# Fitting an antibody to an acidic face of a DUF4406 protein

How do you grip a surface that mixes carboxylates with exposed nonpolar side chains? Charges need partners, greasy patches need cover, and here the two lie side by side. Our target is a DUF4406 domain-containing protein from Bacteroidales, and our binder is an antibody Fv.

The target sequence: MRVYISGKITGLPFDEVENNFNAAQMRLEEEGFAVVNPLDNGMPPGGKWIEHMKADIKLLMECDTIYLLNNWKHSEGAIIERYLAISLGYDVIEQIK

The starting antibody: VH: QVQLVQSGAEVKKPGSSVKVSCKASGGVFSLAAISWVRQAPGQGLEWMGWIIVIYGETNYAQKFQGRVIITADESSNTAYMELNSLKSEDTAVYYCAKMLIFRDYYYGKFYGGAMYIWGQGTMVTVSS VL: DIVLTQTPLSLPVSLGDQASISCRSSQSLLSSYGSNYLHWYLQKPGQSPKLLIYKASNRASGVPDRFSGSGSGTDFTLKISRVEAEDLGVYFCSQSAQNGRITFGAGTKLELK

Co-folded model of the target and the binder:
């Protein structure tokens, strides 16, 4: 199973973003998932939000499962990603509080 | 589980080269950052360099600049480290390791270096 | 390159002791957005290193909570609240703050008295 990690990036201290996404990656990889972490989405320096969003959607399309971080409801990008994943019939896993 | 499996032990003569392979299973290899670290017998850890697979971007420790070549082959999910002009002091266990990606999401600066998955190590002995 | 100085180089303990290992950096490891790029590893005899702590204070997955990391900038500490036999080995600190260029401390051997 190939899992996309979805959660809040914009509006958080980046140290916290790094911790949230990388902790999820390590956990999911231990459980046997192939993990796609959008913090390294291949975008060059200076990319705009919409360019990042497009790159992240391309990565999401390569997955079959979405993993929702606890803060997803406060992220415009994660809300979009969740809607797409559900609409496409992905498995949905929510982070345990 | 994500695993890194390295090629077997090698015995080399001074002046020759060695190429150690590191095959990843599980995970998404194209998005991986792979680091190479060596350890001489009874000594500490010495970082040699890393590669960010999707970009082919490499960074080498100053000590190894000009002697080390790190590459990746996405079709086989394998990273390679080649060390040239071998000397007896190059006798060591060579490790590959997958790093966490610490990159400024919007501006691209890479701070990776937390090696959370390690290969089993490859002993390279350089002797005449 | 950034130099990391570990103290002590050898730390004899009894099981159940608290242990404390210091790592001092020649330059600040604190990024402009507040991350300290200092990491801790344990290497048991005959094994590959294992990540314990990343970014000064974050435990890697599967690492017991008796391990904790602290510090910022140039001075960092790894603490083990109650040493168990499985904790014996060599502890290394490592930094990646200089554009991902990595250096290691010389190591601290945690061993029984």
């Amino acid at each position: 199973m190939r899992v996309y990690i979805s959660g809040k990036i914009t509006g958080l201290p980046f140290d916290e973003v790094e911790n949230n996404f990388n902790a999820a990656q390590m956990r999911l990889e231990e459980e046997g998932f192939a993990v796609v972490n959008p913090l390294d989405n291949g975008m060059p320096p200076g990319g705009k939000w919409i360019e990042h969003m497009k790159a992240d959607i391309k990565l999401l399309m390569e997955c079959d499962t979405i993993y929702l971080l606890n803060n997803w409801k406060h992220s415009e990008g994660a809300i979009i990603e969740r809607y797409l994943a559900i609409s496409l019939g992905y498995d949905v896993i929510e982070q345990i509080k | 589980q994500v695993q890194l499996v390295q090629s077997g032990a090698e015995v080399k003569k001074p002046g020759s080269s060695v190429k150690v392979s590191c095959k990843a299973s599980g995970g998404v290899f194209s998005l991986a950052a792979i680091s190479w670290v060596r350890q001489a017998p009874g000594q500490g850890l010495e970082w040699m360099g890393w590669i960010i697979v999707i970009y082919g971007e490499t960074n080498y420790a100053q000590k190894f600049q000009g002697r080390v070549i790190i590459t990746a082959d996405e079709s086989s999910n394998t990273a390679y480290m080649e060390l040239n002009s071998l000397k007896s002091e190059d006798t060591a266990v060579y490790y590959c390791a997958k790093m966490l990606i610490f990159r400024d999401y919007y501006y691209g600066k890479f701070y990776g270096g937390a090696m959370y998955i390690w290969g089993q190590g490859t002993m390279v002995t350089v002797s005449s | 390159d950034i130099v990391l100085t570990q103290t002590p180089l050898s730390l004899p303990v009894s099981l159940g002791d608290q242990a404390s290992i210091s790592c001092r950096s020649s330059q600040s490891l604190l990024s402009s957005y507040g991350s300290n790029y200092l990491h801790w590893y344990l290497q048991k005899p005959g094994q590959s290193p294992k990540l314990l702590i990343y970014k000064a204070s974050n435990r890697a997955s599967g690492v017991p909570d008796r391990f904790s990391g602290s510090g910022s900038g140039t001075d960092f500490t790894l603490k083990i609240s109650r040493v168990e036999a499985e904790d014996l080995g060599v502890y290394f600190c490592s930094q990646s703050a200089q554009n991902g260029r990595i250096t290691f401390g010389a190591g601290t051997k945690l061993e029984l008295k």

Every structure and binding change we discuss comes from a prediction model, and none has been measured. Antibody residues carry HC or LC, for heavy or light chain, and are numbered sequentially along each; unprefixed residues are the target's. Each design makes one swap in the parent, our best so far, and replaces it only if predicted to do better.

## The acidic helix and the neighbouring strands

We begin with LC K55Y. This CDR-L2 lysine forms salt bridges with D15 and E18 and hydrogen bonds to N19 and the D15 backbone. The swap appears highly detrimental to predicted binding. The model cannot place the antibody with confidence, presumably because a neutral ring cannot replace a positive charge between two carboxylates.

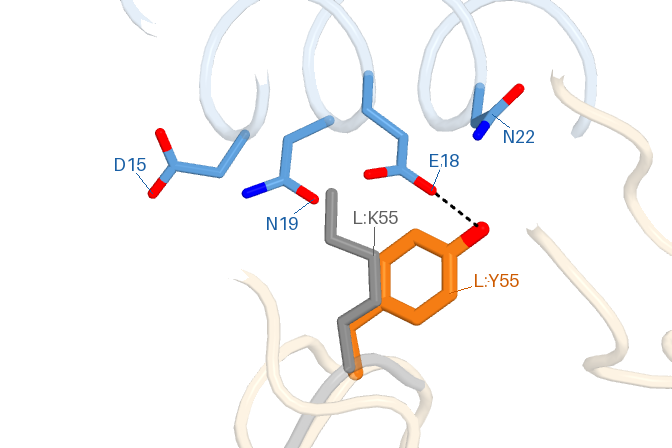
LC K55Y beside D15, E18, N19 and N22, with the old side chain gray, the new one orange and target residues blue. Throughout, dashed lines are the polar contacts of just the one model drawn; the discussion ignores those that don't recur across predictions.

Now take HC G27V, in CDR-H1, where the glycine only grazes A34. Assuming the antibody acquires it, the complex is expected to be much more stable, and this becomes the parent. Yet valine also just grazes A34, while HC I101 loses a backbone hydrogen bond to N22 and HC R103 its salt bridge with D40. Contacts don't explain the gain; perhaps valine restricts a flexible loop.

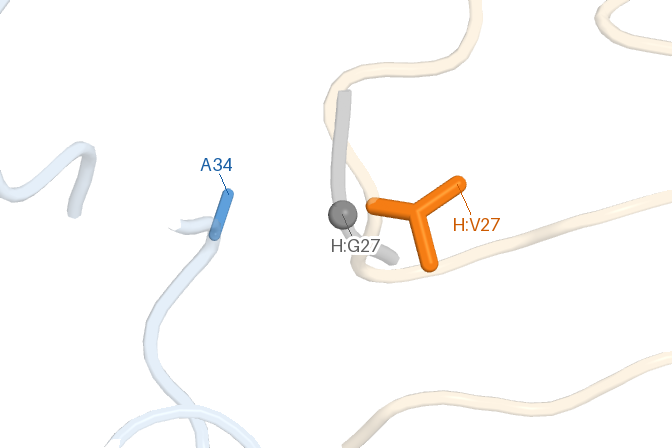
HC G27V beside A34.

In CDR-L1, LC Y33N replaces a tyrosine that rests against F14 and E18 and hydrogen bonds to the latter. Per the model, it probably impairs recognition. Asparagine merely brushes F14, D15 and E18, and hydrogen bonds from HC Y105 to D56 and HC Y106 to T10 disappear. The shorter side chain may support this region less well in this parent.

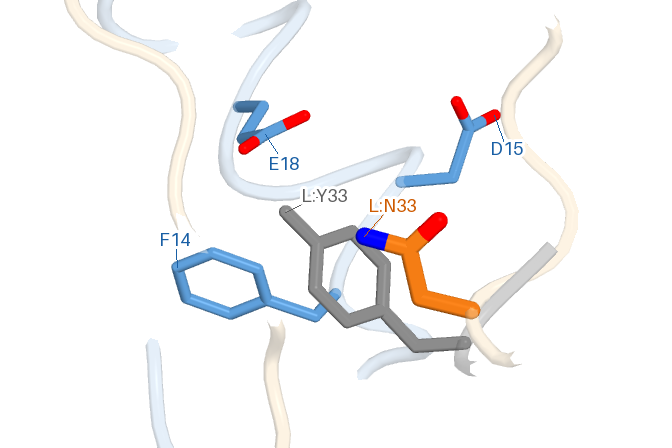
LC Y33N near F14, D15 and E18.

HC V28I enlarges a CDR-H1 valine lying against the strand residues R2 and A34. Next to the parent, this variant is predicted to bind worse. Isoleucine keeps both contacts and adds V36, while LC K55 stops packing against E18. The extra reach might shift the antibody's seating, though the cause is unclear.

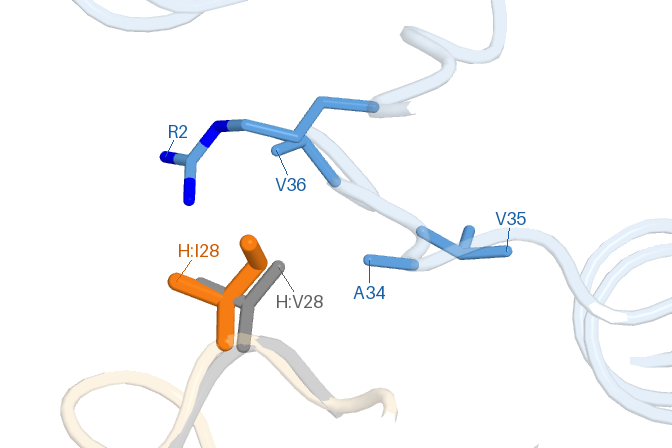
HC V28I with R2, A34, V35 and V36.

## CDR-H3 and its light-chain neighbours

HC L100Y changes a CDR-H3 leucine nestled against N22 and M26 on the helix. In the model, this appears severely detrimental to binding. No reliable arrangement of the complex emerges, suggesting that a long, rigid ring is too much for the space leucine fills.

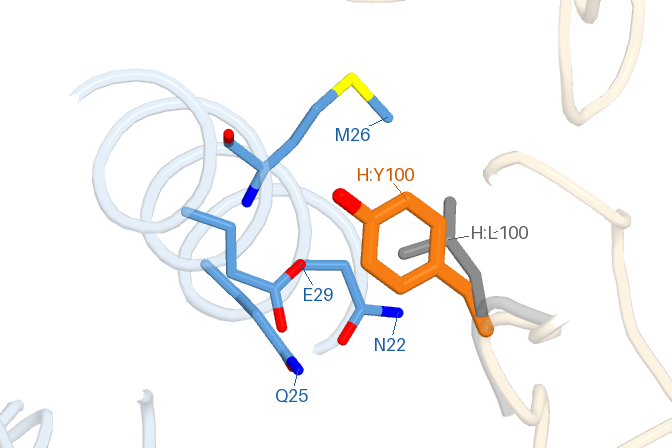
HC L100Y with N22, Q25, M26 and E29.

Nearby, HC K98R exchanges the lysine that pairs with E29 for another cation. With this swap, the complex is expected to be less stable. Arginine keeps the salt bridge, but LC K55 loses its packing on E18. Charge alone seems insufficient, and the broader guanidinium may fit less comfortably.

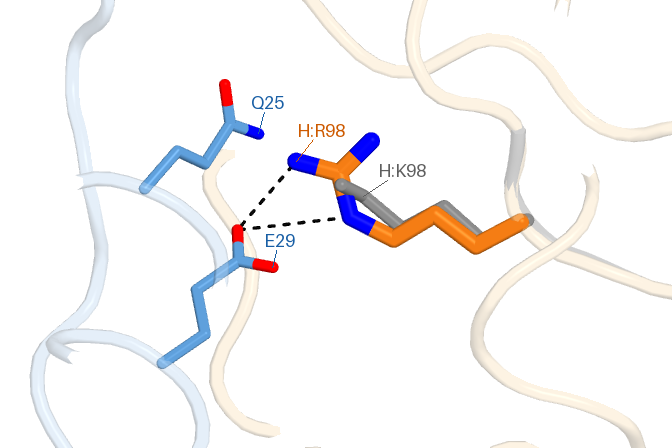
HC K98R beside Q25 and E29.

LC Y54R alters a framework tyrosine that covers M26. The model suggests that recognition probably suffers. Arginine gains a salt bridge with E18 and a hydrogen bond to N19, but leaves M26. Elsewhere, HC Y105 trades I9 and F14 for P45, HC I101 leaves D40, and LC Y33 picks up D15. The new polar contacts apparently don't repay the lost packing.

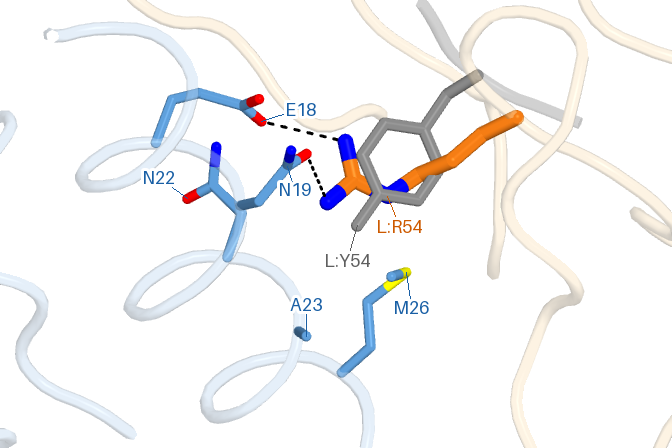
LC Y54R among E18, N19, N22, A23 and M26.

HC R103S shortens a CDR-H3 arginine that now only skims F14, E18, D40 and G42. Compared with the parent, the design is predicted to bind less well. Serine makes similarly faint contact with F14, E18 and L39. No firm bond is lost, so the cost may lie in longer-range attraction to this acidic surface.

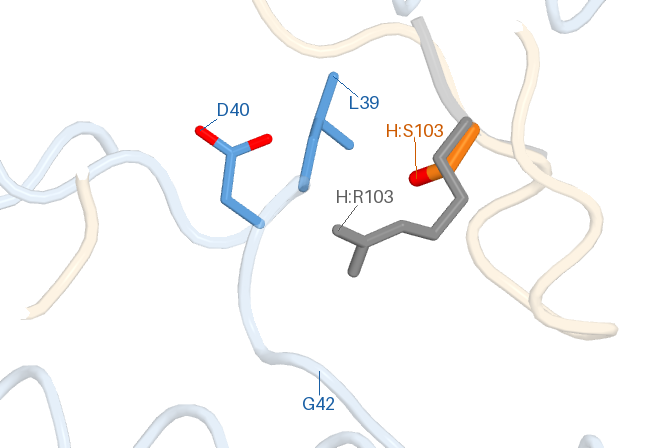
HC R103S near L39, D40 and G42.

LC Y33R returns to the tyrosine that packs against F14 and E18 and hydrogen bonds to E18. This swap appears detrimental to computed binding. Arginine holds on to F14 but forms no salt bridge. A nearby carboxylate, it seems, is no guarantee that an added cation finds a partner.

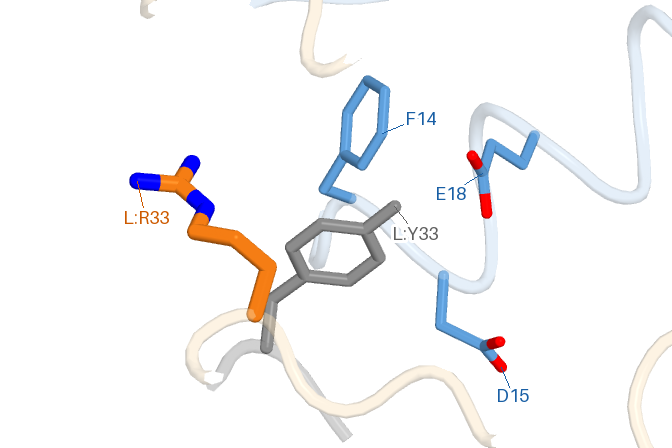
LC Y33R with F14, D15 and E18.

HC Y116V replaces a CDR-H3 tyrosine that lies across M26 and E29 and hydrogen bonds to E29. Should the antibody acquire it, we expect a far less stable complex. The model finds no dependable way to dock it. Valine lacks both the ring's reach and its hydroxyl, and either loss could matter.

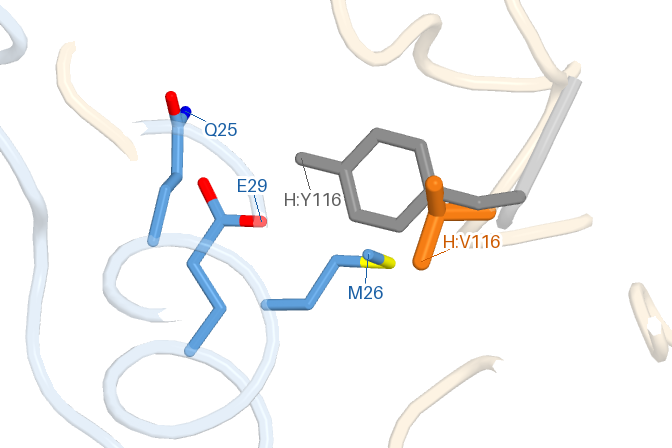
HC Y116V beside Q25, M26 and E29.

## The rim formed by CDR-H1, CDR-H2 and CDR-L1

HC S30R changes a CDR-H1 serine with no consistent target contact. Per the model, it probably enhances recognition, so we carry it forward. Arginine reaches E62 and forms a salt bridge, likely helping because it adds an interaction where there was none to sacrifice.

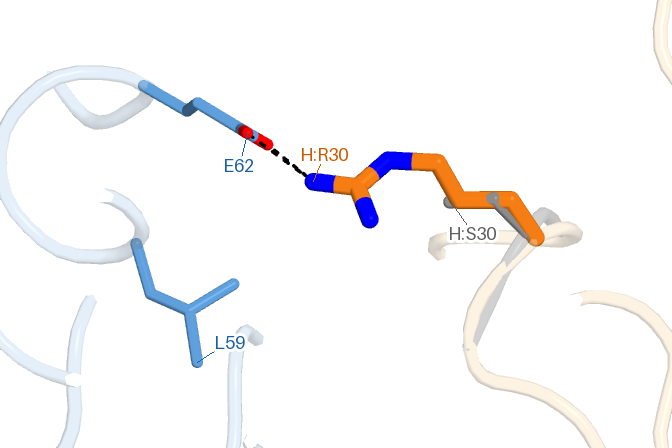
HC S30R near L59 and E62.

HC V53P sits in CDR-H2, where valine likewise has no steady hold on the target. Next to the parent, it is predicted to bind better, and we keep it. Proline makes no lasting contact either, but HC I54 now packs against G42 and HC Y106 against H52. Meanwhile, HC V28 leaves V35 and HC R30 approaches the like-charged R2. Proline may help by setting the loop's shape.

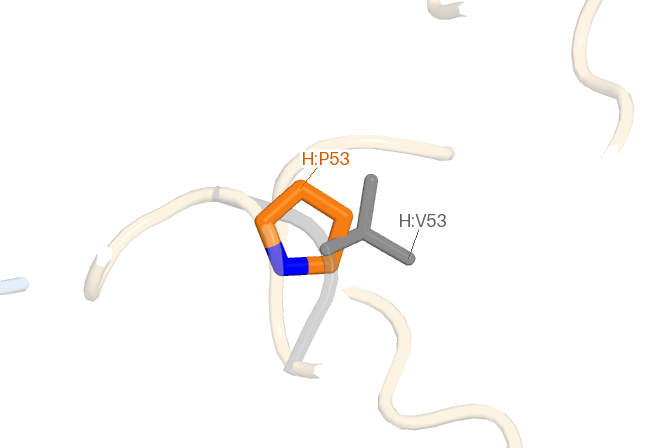
HC V53P, with no target residue close enough to be drawn.

On this parent we revisit LC Y33N, the tyrosine still packing against F14 and E18 and hydrogen bonding to E18. It appears roughly inconsequential for predicted binding, and the parent stays. Asparagine now packs against F14, and HC R103 gains a hydrogen bond to the L39 backbone. These may offset the lost E18 contacts, making tyrosine's value dependent on its surroundings.

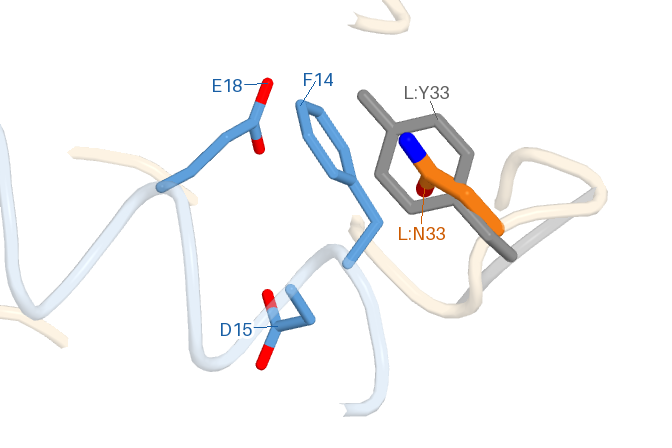
LC Y33N beside F14, D15 and E18.

We also revisit HC V28I, with valine again against R2 and A34. With this swap, the complex is expected to be more stable, giving us a new parent. Isoleucine touches the same pair, HC R30 no longer crowds R2, and LC Y33 loses its hydrogen bond to E18. Relief of repulsion could explain the reversal, since the earlier parent lacked that arginine.

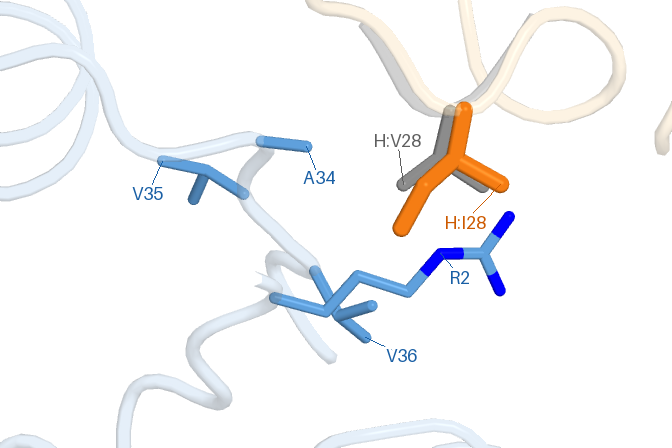
HC V28I near R2, A34, V35 and V36.

HC R30W replaces the arginine paired with E62. According to the model, it probably impairs recognition severely. Tryptophan leans on L59 instead, and that nonpolar contact seems a poor substitute for the salt bridge.

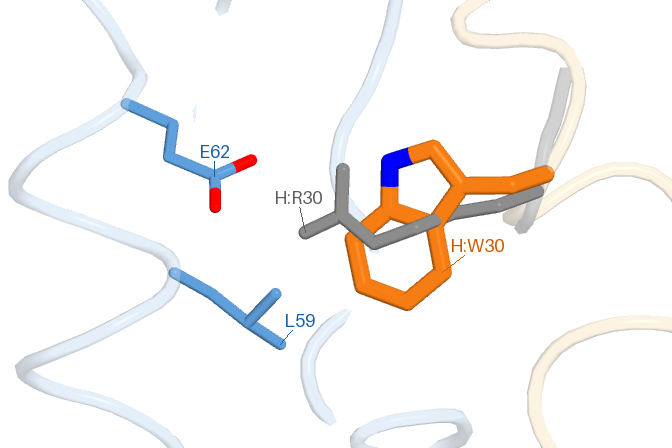
HC R30W with L59 and E62.

## What this surface asks for

The best design carries HC G27V/V28I/S30R/V53P. It is predicted to bind far better than the start, with a confidently modelled interface.

Its sequence: VH: QVQLVQSGAEVKKPGSSVKVSCKASGVIFRLAAISWVRQAPGQGLEWMGWIIPIYGETNYAQKFQGRVIITADESSNTAYMELNSLKSEDTAVYYCAKMLIFRDYYYGKFYGGAMYIWGQGTMVTVSS VL: DIVLTQTPLSLPVSLGDQASISCRSSQSLLSSYGSNYLHWYLQKPGQSPKLLIYKASNRASGVPDRFSGSGSGTDFTLKISRVEAEDLGVYFCSQSAQNGRITFGAGTKLELK

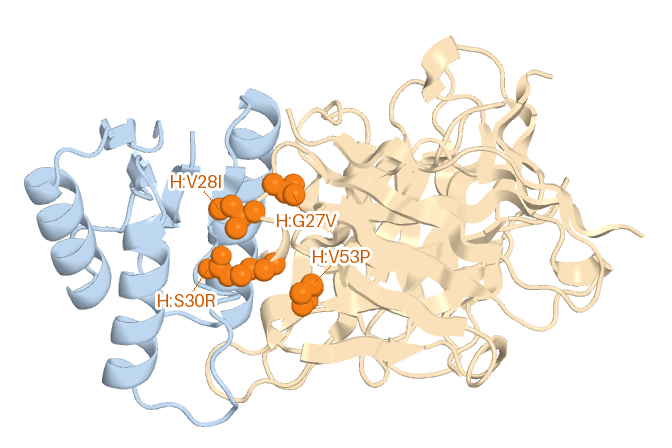
The whole final complex, with the target pale blue, the antibody pale orange and side chains that differ from the start as orange spheres.

The predictions favor well-placed cations: LC K55 at D15 and E18, HC K98 at E29, HC R30 at E62, and HC R103 near the acidic loop. Around M26 they favor leucine at HC 100 and tyrosines at HC 116 and LC 54. HC Y105 and HC Y106 contribute many modelled contacts, including H52, but were never varied.

At the rim, the model prefers valine at HC 27 and proline at HC 53, possibly for loop shape, and isoleucine at HC 28 once HC R30 and HC P53 are present. It argues against trading paired cations for aromatics, enlarging HC L100, shrinking HC Y116, or giving up existing packing just to add a charge.